# Designing a minibinder against an Algibacter DUF4760 protein

The target is a DUF4760 domain-containing protein from Algibacter, possibly just one domain of it. Its binding site combines two loops with neighboring helices.

Target sequence: MGTYWLITAIILGAIFTYLNNQKKFVDSFYKNLTDEQLYKETIIILNKILALHDKNSDFIYSGLEDYDDLKQTISVYKESLIKYNFETILKLRSDFAPTGLFQELSIQNEWTEAYTELVDKFNIIYNTIEERLKNYS

Starting binder, 65 residues: YDIDPVFDRKSSAFKKFIKKNPSKESKLKFIKNTFIRLIFAILRYPDKEAIILLIRFFFFFKKFL

Structure prediction before any mutation:
């Protein structure tokens, strides 16, 4: 086994450890946010999704008519999230589900890499809000 | 996740889609894409909501074939 094999293994091990630590940090960051901040983070995710589209985007499999329909859908979600409406969080969970609205949009409009980051963030937000709601009872 | 909103939104999207794109080829492409998404979800990890959705969509799409 050459010196390059050992060095390569050490580098790959360091990269893996670094990536795991970043995931732990991101999870901890969201778990320390207030409910207000969690809902604001969700609004930020929605704004990023809207920014990935325009009038020329493809909506054929989503059930949306056009870009204006997407804008209206997101606007309604944001208005209810400002009021801490958990039912909207549940609707968004369905939009991030397999075959859901945001998964289909990401594939049709070629932003699947961004989708994986956004769905991971949303899942952490959802789990945090849901866990807190259980503890309030 | 709740399967009812996912099923309702996708079935509604399909009904709108076939009104605008009445060809058999377009209809089968929509159905294929739906099942591909669900099969990949099941293969990545046991997702019982995806399994239930797959069964529900099978019986739903059957009505249009």
């Amino acid at each position: 086994m050459g010196t390059y094999w050992l060095i390569t293994a050490i580098i790959l091990g360091a990269i893996f450890t670094y990536l795991n630590n970043q995931k732990k940090f991101v999870d901890s960051f969201y778990k320390n946010l207030t409910d207000e901040q969690l809902y604001k983070e969700t609004i930020i995710i929605l704004n990023k999704i809207l920014a990935l589209h325009d009038k020329n985007s493809d909506f054929i499999y989503s059930g949306l008519e056009d870009y204006d329909d997407l804008k209206q859908t997101i606007s309604v979600y944001k208005e209810s999230l400002i009021k801490y409406n958990f039912e909207t969080i549940l609707k968004l969970r369905s939009d991030f589900a397999p075959t859901g609205l945001f998964q289909e949009l990401s594939i049709q409009n070629e932003w699947t890499e961004a989708y994986t980051e956004l769905v991971d963030k949303f899942n952490i937000i959802y789990n945090t809000i849901e866990e807190r709601l259980k503890n309030y009872s | 996740y709740d399967i009812d909103p996912v099923f309702d939104r996708k079935s509604s999207a399909f009904k709108k889609f076939i009104k605008k794109n009445p060809s058999k080829e377009s209809k089968l492409k929509f159905i294929k894409n739906t099942f591909i998404r669900l099969i990949f979800a099941i293969l990545r990890y046991p997702d019982k909501e995806a399994i239930i959705l797959l069964i529900r969509f099978f019986f739903f799409f059957k009505k249009f074939l």

The target's loops supply I60 to G63, E65 and A97 to G100, while its helices supply residues such as S94, L101, Q103, E104 and I107. The binder meets them mainly with its first two helices.

All structures and changes in binding described here are computed, not measured at the bench. Each mutant is built from the incumbent, the best design so far, and compared with it.

## K10->W/A13->H/F17->D

For this mutant, predicted binding moves sharply downward, and no reliable pose emerges. In the incumbent, binder K10 hydrogen-bonds to target T99 and forms a salt bridge with E104. Binder A13 grazes the target's Y61 loop, and F17 rests against I60 and Y61. Losing the charge pair, crowding the loop or placing an acid against hydrophobic side chains could each be responsible.

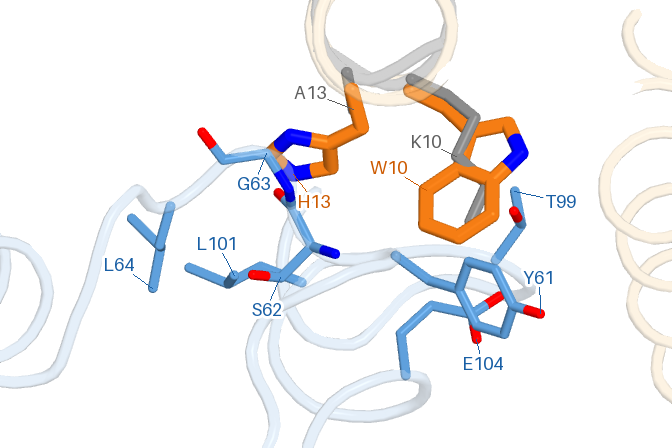
K10->W and A13->H overlaid on the incumbent's pose near target Y61, T99 and E104, with old side chains gray, new ones orange and target residues blue. Here and below, any dashes link polar atoms that lie close in one sampled model; the text counts only contacts that most of the models share.

## F30->I

Consider F30->I, which is predicted to weaken binding greatly, leaving no trustworthy model of the complex. Binder F30, in the second helix, lies against target Y61. Isoleucine is also hydrophobic, so the likely lesson concerns shape: a short, branched side chain cannot replace a flat ring beside this tyrosine.

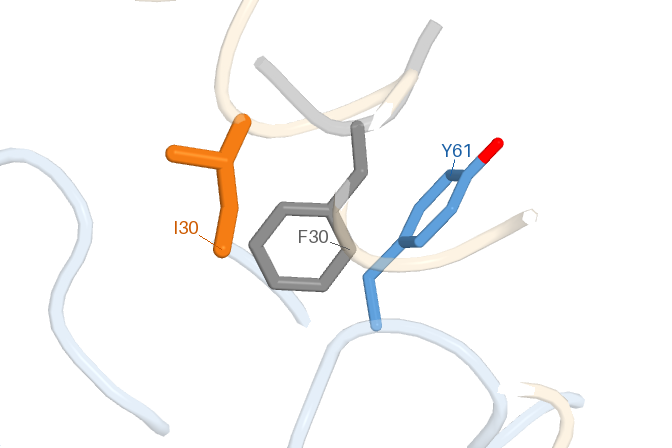
F30->I overlaid on the incumbent's pose beside target Y61.

## R9->I/F17->L/R37->I

Modelling places this mutant far below the incumbent, with no convincing placement on the target. Binder R9 had bonded to target Y77 and D95, F17 had covered I60 and Y61, and R37 had paired with E104. Aliphatic replacements give up both the polar bonds and the aromatic ring, and their separate costs cannot be told apart.

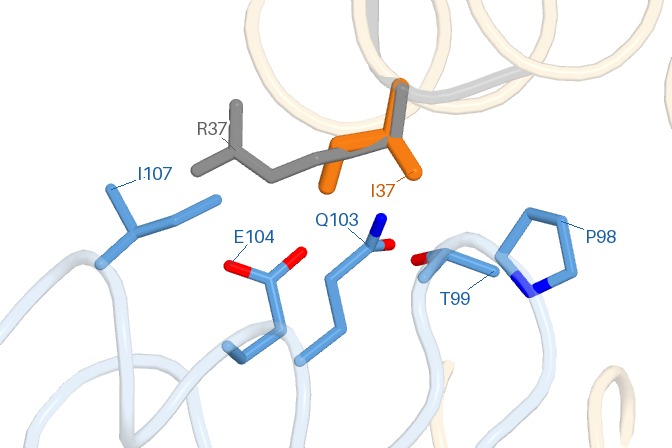
R37->I overlaid on the incumbent's pose near target T99, E104 and I107.

## K29->E/R37->Q/R44->Y

With these edits, the binder is predicted to grip the target better, and the mutant becomes the incumbent. Binder Q37 trades arginine's salt bridge with target E104 for a hydrogen bond, stays against T99 and I107, and adds contact with Q103. Position 29 still only brushes target Y61, and neither residue at 44 makes a lasting contact.

Elsewhere, binder N33 now meets target Y61 and hydrogen-bonds to E104, while K10 bonds to the backbone of T99. The smaller glutamine may let the helix settle more closely, but no single edit can be credited.

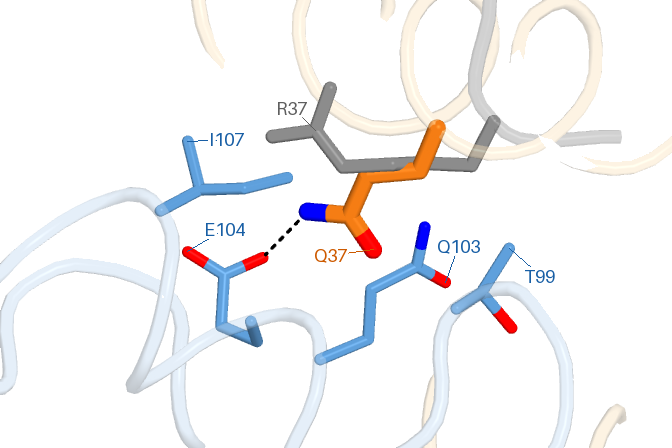
R37->Q among target T99, Q103, E104 and I107.

## A13->I/A41->K/F57->L

Predicted binding heads steeply downward for this mutant, which has no dependable pose. Binder A13 sits at the edge of the target's Y61 loop, A41 lies against P98, and F57 skims T99. Enlarging the alanines may cause crowding, while removing the ring may disturb the binder's third helix.

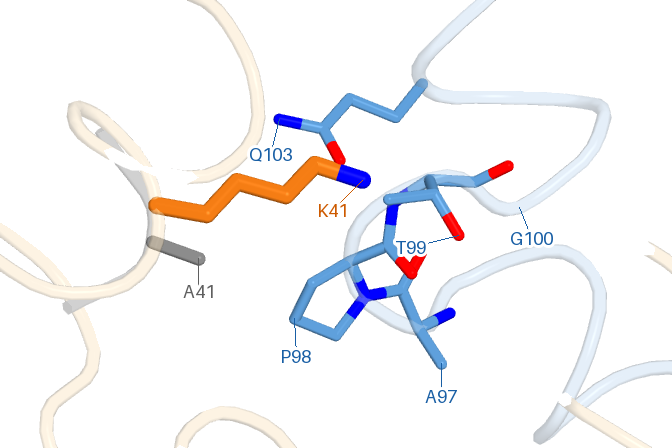
A41->K overlaid on the incumbent's pose near target P98, T99 and Q103.

## R9->Y

Consider R9->Y, which improves predicted binding and is carried forward. In the current incumbent, binder R9 hydrogen-bonds to the backbone of target S62 and touches L101. Tyrosine keeps both interactions and also lies against S62 and G100. Its ring plausibly fills the space between the target loops better, while its hydroxyl preserves the polar link.

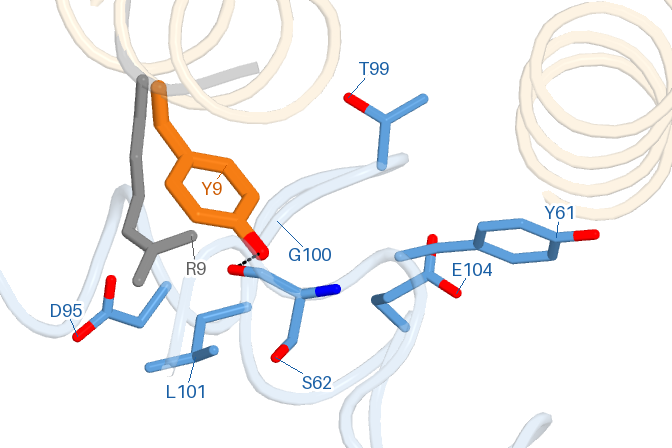
R9->Y near target S62, G100 and L101.

## K10->E

The calculation puts K10->E well below the incumbent, a large loss. Glutamate still touches target T99, but loses the hydrogen bond to its backbone and replaces the salt bridge to E104 with a like-charge encounter. Binder Y9 loses target G100 and L101, and K16 loses its bond to G63. New contacts from binder Q37 and F40 do not compensate, suggesting that repulsion shifts the whole interface.

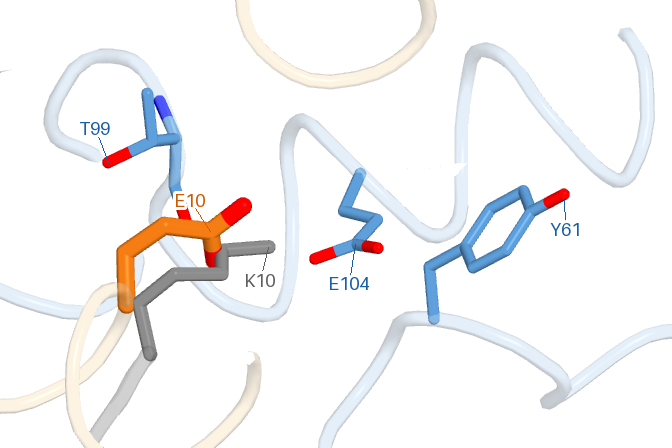
K10->E beside target T99 and E104.

## D8->N/E29->L/D47->P

With these edits, the modelled grip is far worse, and the binder's placement becomes uncertain. Binder D8 and D47 have no regular partner on the target, and E29 only skirts Y61, so the contacts do not explain the loss. Removing three negative charges, or constraining a loop with proline, might act indirectly.

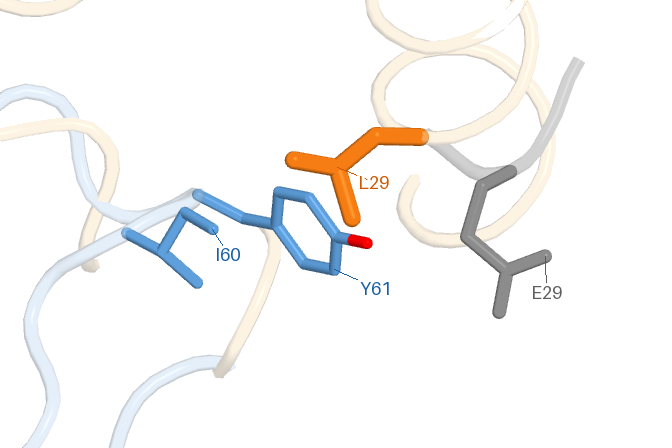
E29->L overlaid on the incumbent's pose near target I60 and Y61.

## K20->H/T34->Q/Q37->L

The computed direction here is strongly downward, with no credible pose. Binder K20 had formed a salt bridge with target E65, which a mostly neutral histidine would struggle to maintain. Binder T34 sits at the margin of target T99, where glutamine adds bulk, and leucine cannot reproduce Q37's hydrogen bond to E104. Any of these changes could contribute.

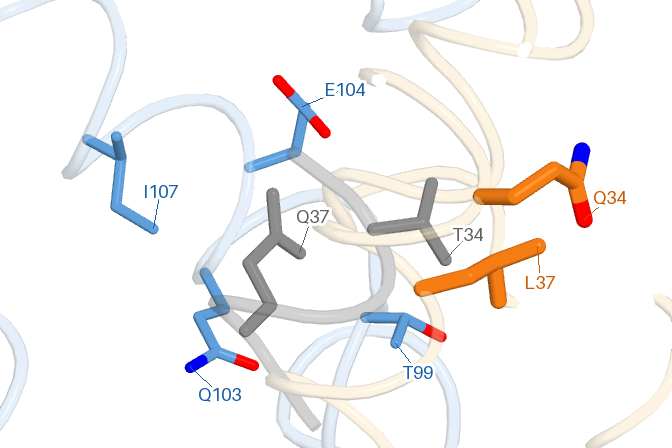
Q37->L and T34->Q overlaid on the incumbent's pose near target T99, Q103, E104 and I107.

## P5->E

Consider P5->E, which worsens predicted binding. Proline, early in the binder's first helix, just reaches target S94, whereas glutamate hydrogen-bonds to it and also contacts K91. Binder Q37 gains bonds to target T99 and Q103. However, binder K20 loses its salt bridge with E65, and N33 loses Y61 and E104. The local gain appears to cost more valuable contacts elsewhere.

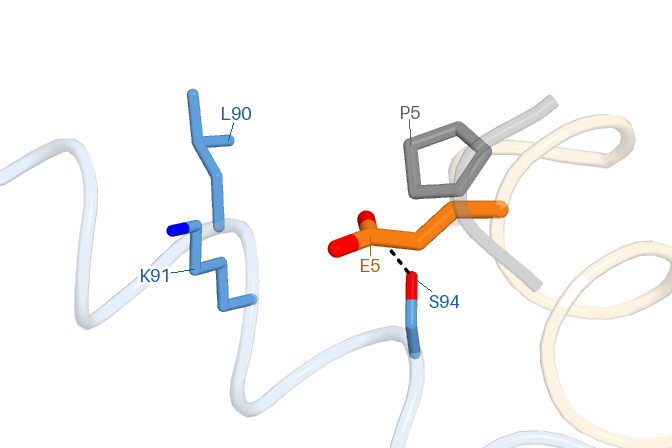
P5->E near target L90, K91 and S94.

## F40->D

Modelling ranks F40->D far beneath the incumbent and cannot position it with confidence. Binder F40 makes only glancing contact with target Q103, too little to account for the result. Aspartate may destabilize the second helix or bring unwelcome charge toward a target surface that already carries E104.

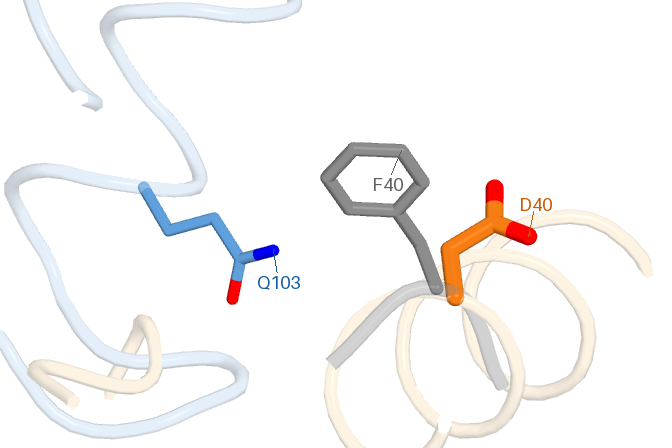
F40->D overlaid on the incumbent's pose beside target Q103.

## K15->E

With K15->E, the binder is expected to hold the target less well. Neither residue at this first-helix position stays in contact with the target. Binder Q37 rearranges, gaining hydrogen bonds to target T99 and Q103 but losing its packing against Q103. That hardly explains the decline, although a longer-range charge effect is possible.

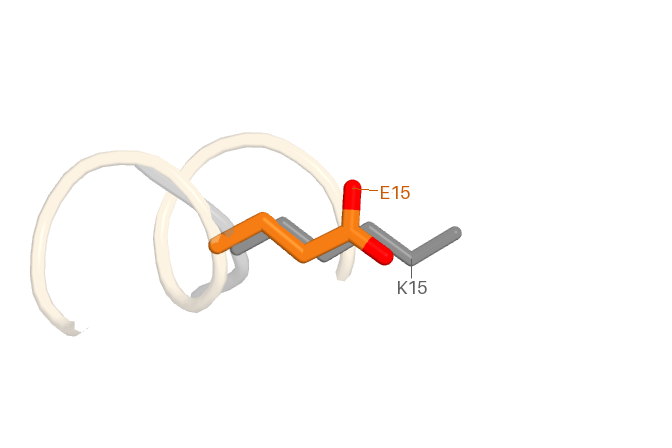
K15->E, with no target residue close enough to be drawn.

## I52->K

For I52->K, predicted binding drops steeply, and no reliable complex is found. Binder I52 lies in the third helix, out of regular reach of the target, so interface contacts offer no explanation. A charged residue here may disrupt the hydrophobic packing that holds the binder's helices together.

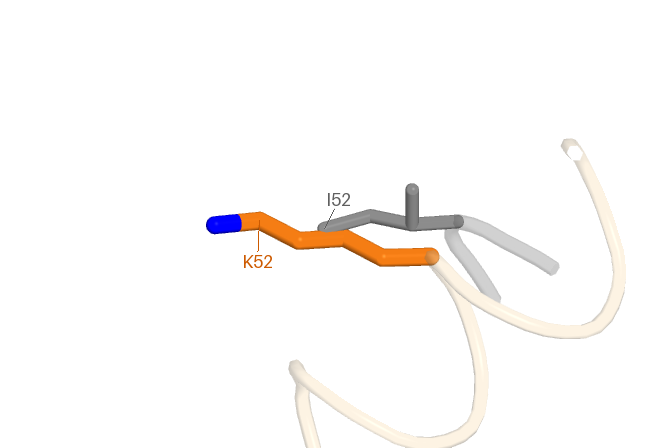
I52->K overlaid on the incumbent's pose, with no target residue close enough to be drawn.

## E29->R

Consider E29->R, which leaves predicted binding about the same, so the incumbent keeps E29. Both side chains merely brush target Y61. The sign of the charge seems unimportant here, which hints that the earlier gain from K29->E/R37->Q/R44->Y owes more to the other two edits.

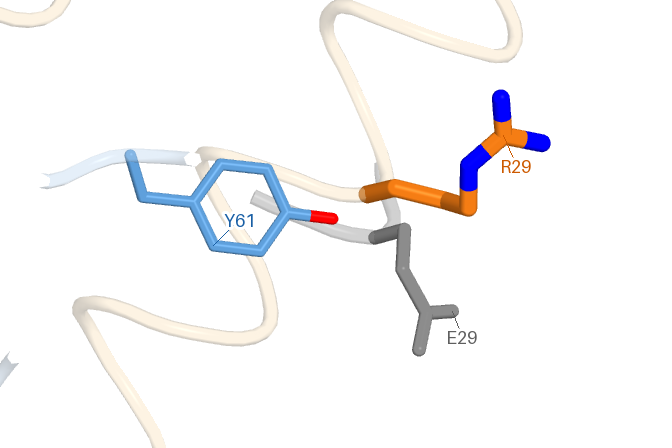
E29->R beside target Y61.

## F57->Y

The calculation places F57->Y above the incumbent, which it replaces. By this stage, binder F57 rests against target T99 from the third helix. Tyrosine keeps that contact and adds a hydrogen bond to the same threonine. The gain probably comes from supplying a polar partner without sacrificing the ring's fit.

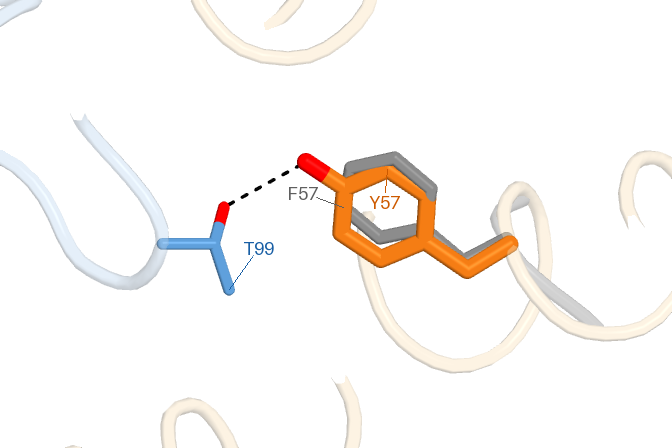
F57->Y beside target T99.

## Q37->V

With Q37->V, the predicted grip is much poorer, and no dependable pose remains. Binder Q37 had lain against target T99, Q103, E104 and I107, bonding to E104 and, through a backbone hydrogen bond, to Q103. Valine is short, nonpolar and less suited to a helix. Reach and polarity both seem to matter, consistent with the losses in the combined mutants that carry isoleucine or leucine here.

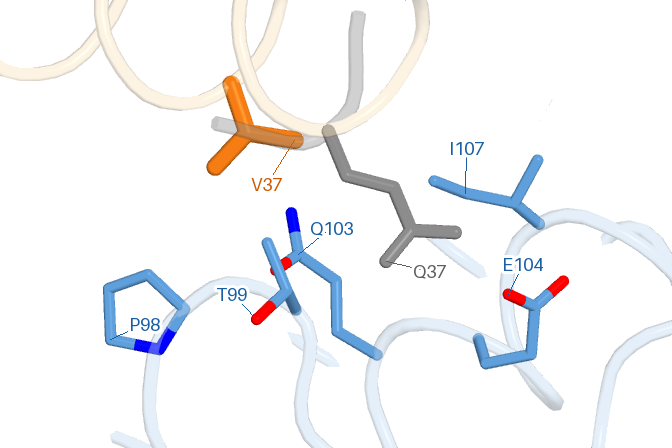
Q37->V overlaid on the incumbent's pose near target T99, Q103, E104 and I107.

## The final design

The best design carries R9->Y/K29->E/R37->Q/R44->Y/F57->Y and is predicted to bind far better than the starting binder, with a confidently modelled interface. In this model, binder Y44 also hydrogen-bonds to target D120, a contact not seen when that edit first entered.

Final sequence: YDIDPVFDYKSSAFKKFIKKNPSKESKLEFIKNTFIQLIFAILYYPDKEAIILLIRYFFFFKKFL

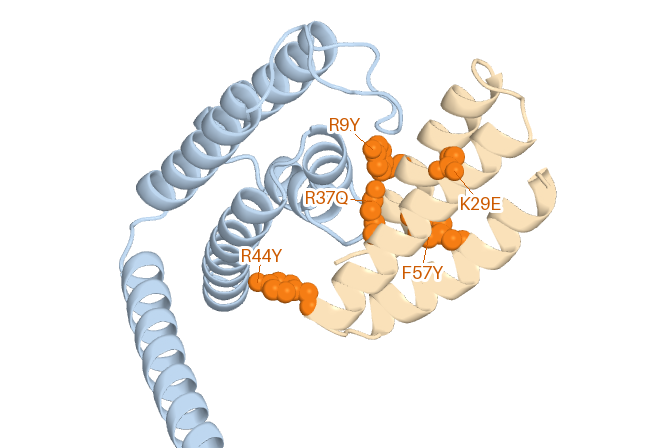
The final complex, with the target pale blue, the binder pale orange and side chains that differ from the start shown as orange spheres.

## What this target wants from a binder

The predictions favor aromatic rings against the target's loops. Binder F17 and F30 cover target Y61, and isoleucine is a poor substitute at 30. Tyrosine suits binder positions 9 and 57, where it combines packing with a hydrogen bond, to the S62 backbone and to T99 respectively.

Around target T99 and E104, the predictions favor polar side chains with reach: a positive lysine at binder position 10 and glutamine at 37, supported by N33. Binder K16 and K20 complement target E65, and the small A41 fits against P98, though these positions are not tested alone. Position 29 accepts either charge.

The models argue against an acid facing target E104, a short hydrophobic residue at binder position 37, and charged replacements such as F40->D and I52->K. They also disfavor glutamate at binder positions 5 and 15, so neither an extra local contact nor distance from the interface makes an edit safe.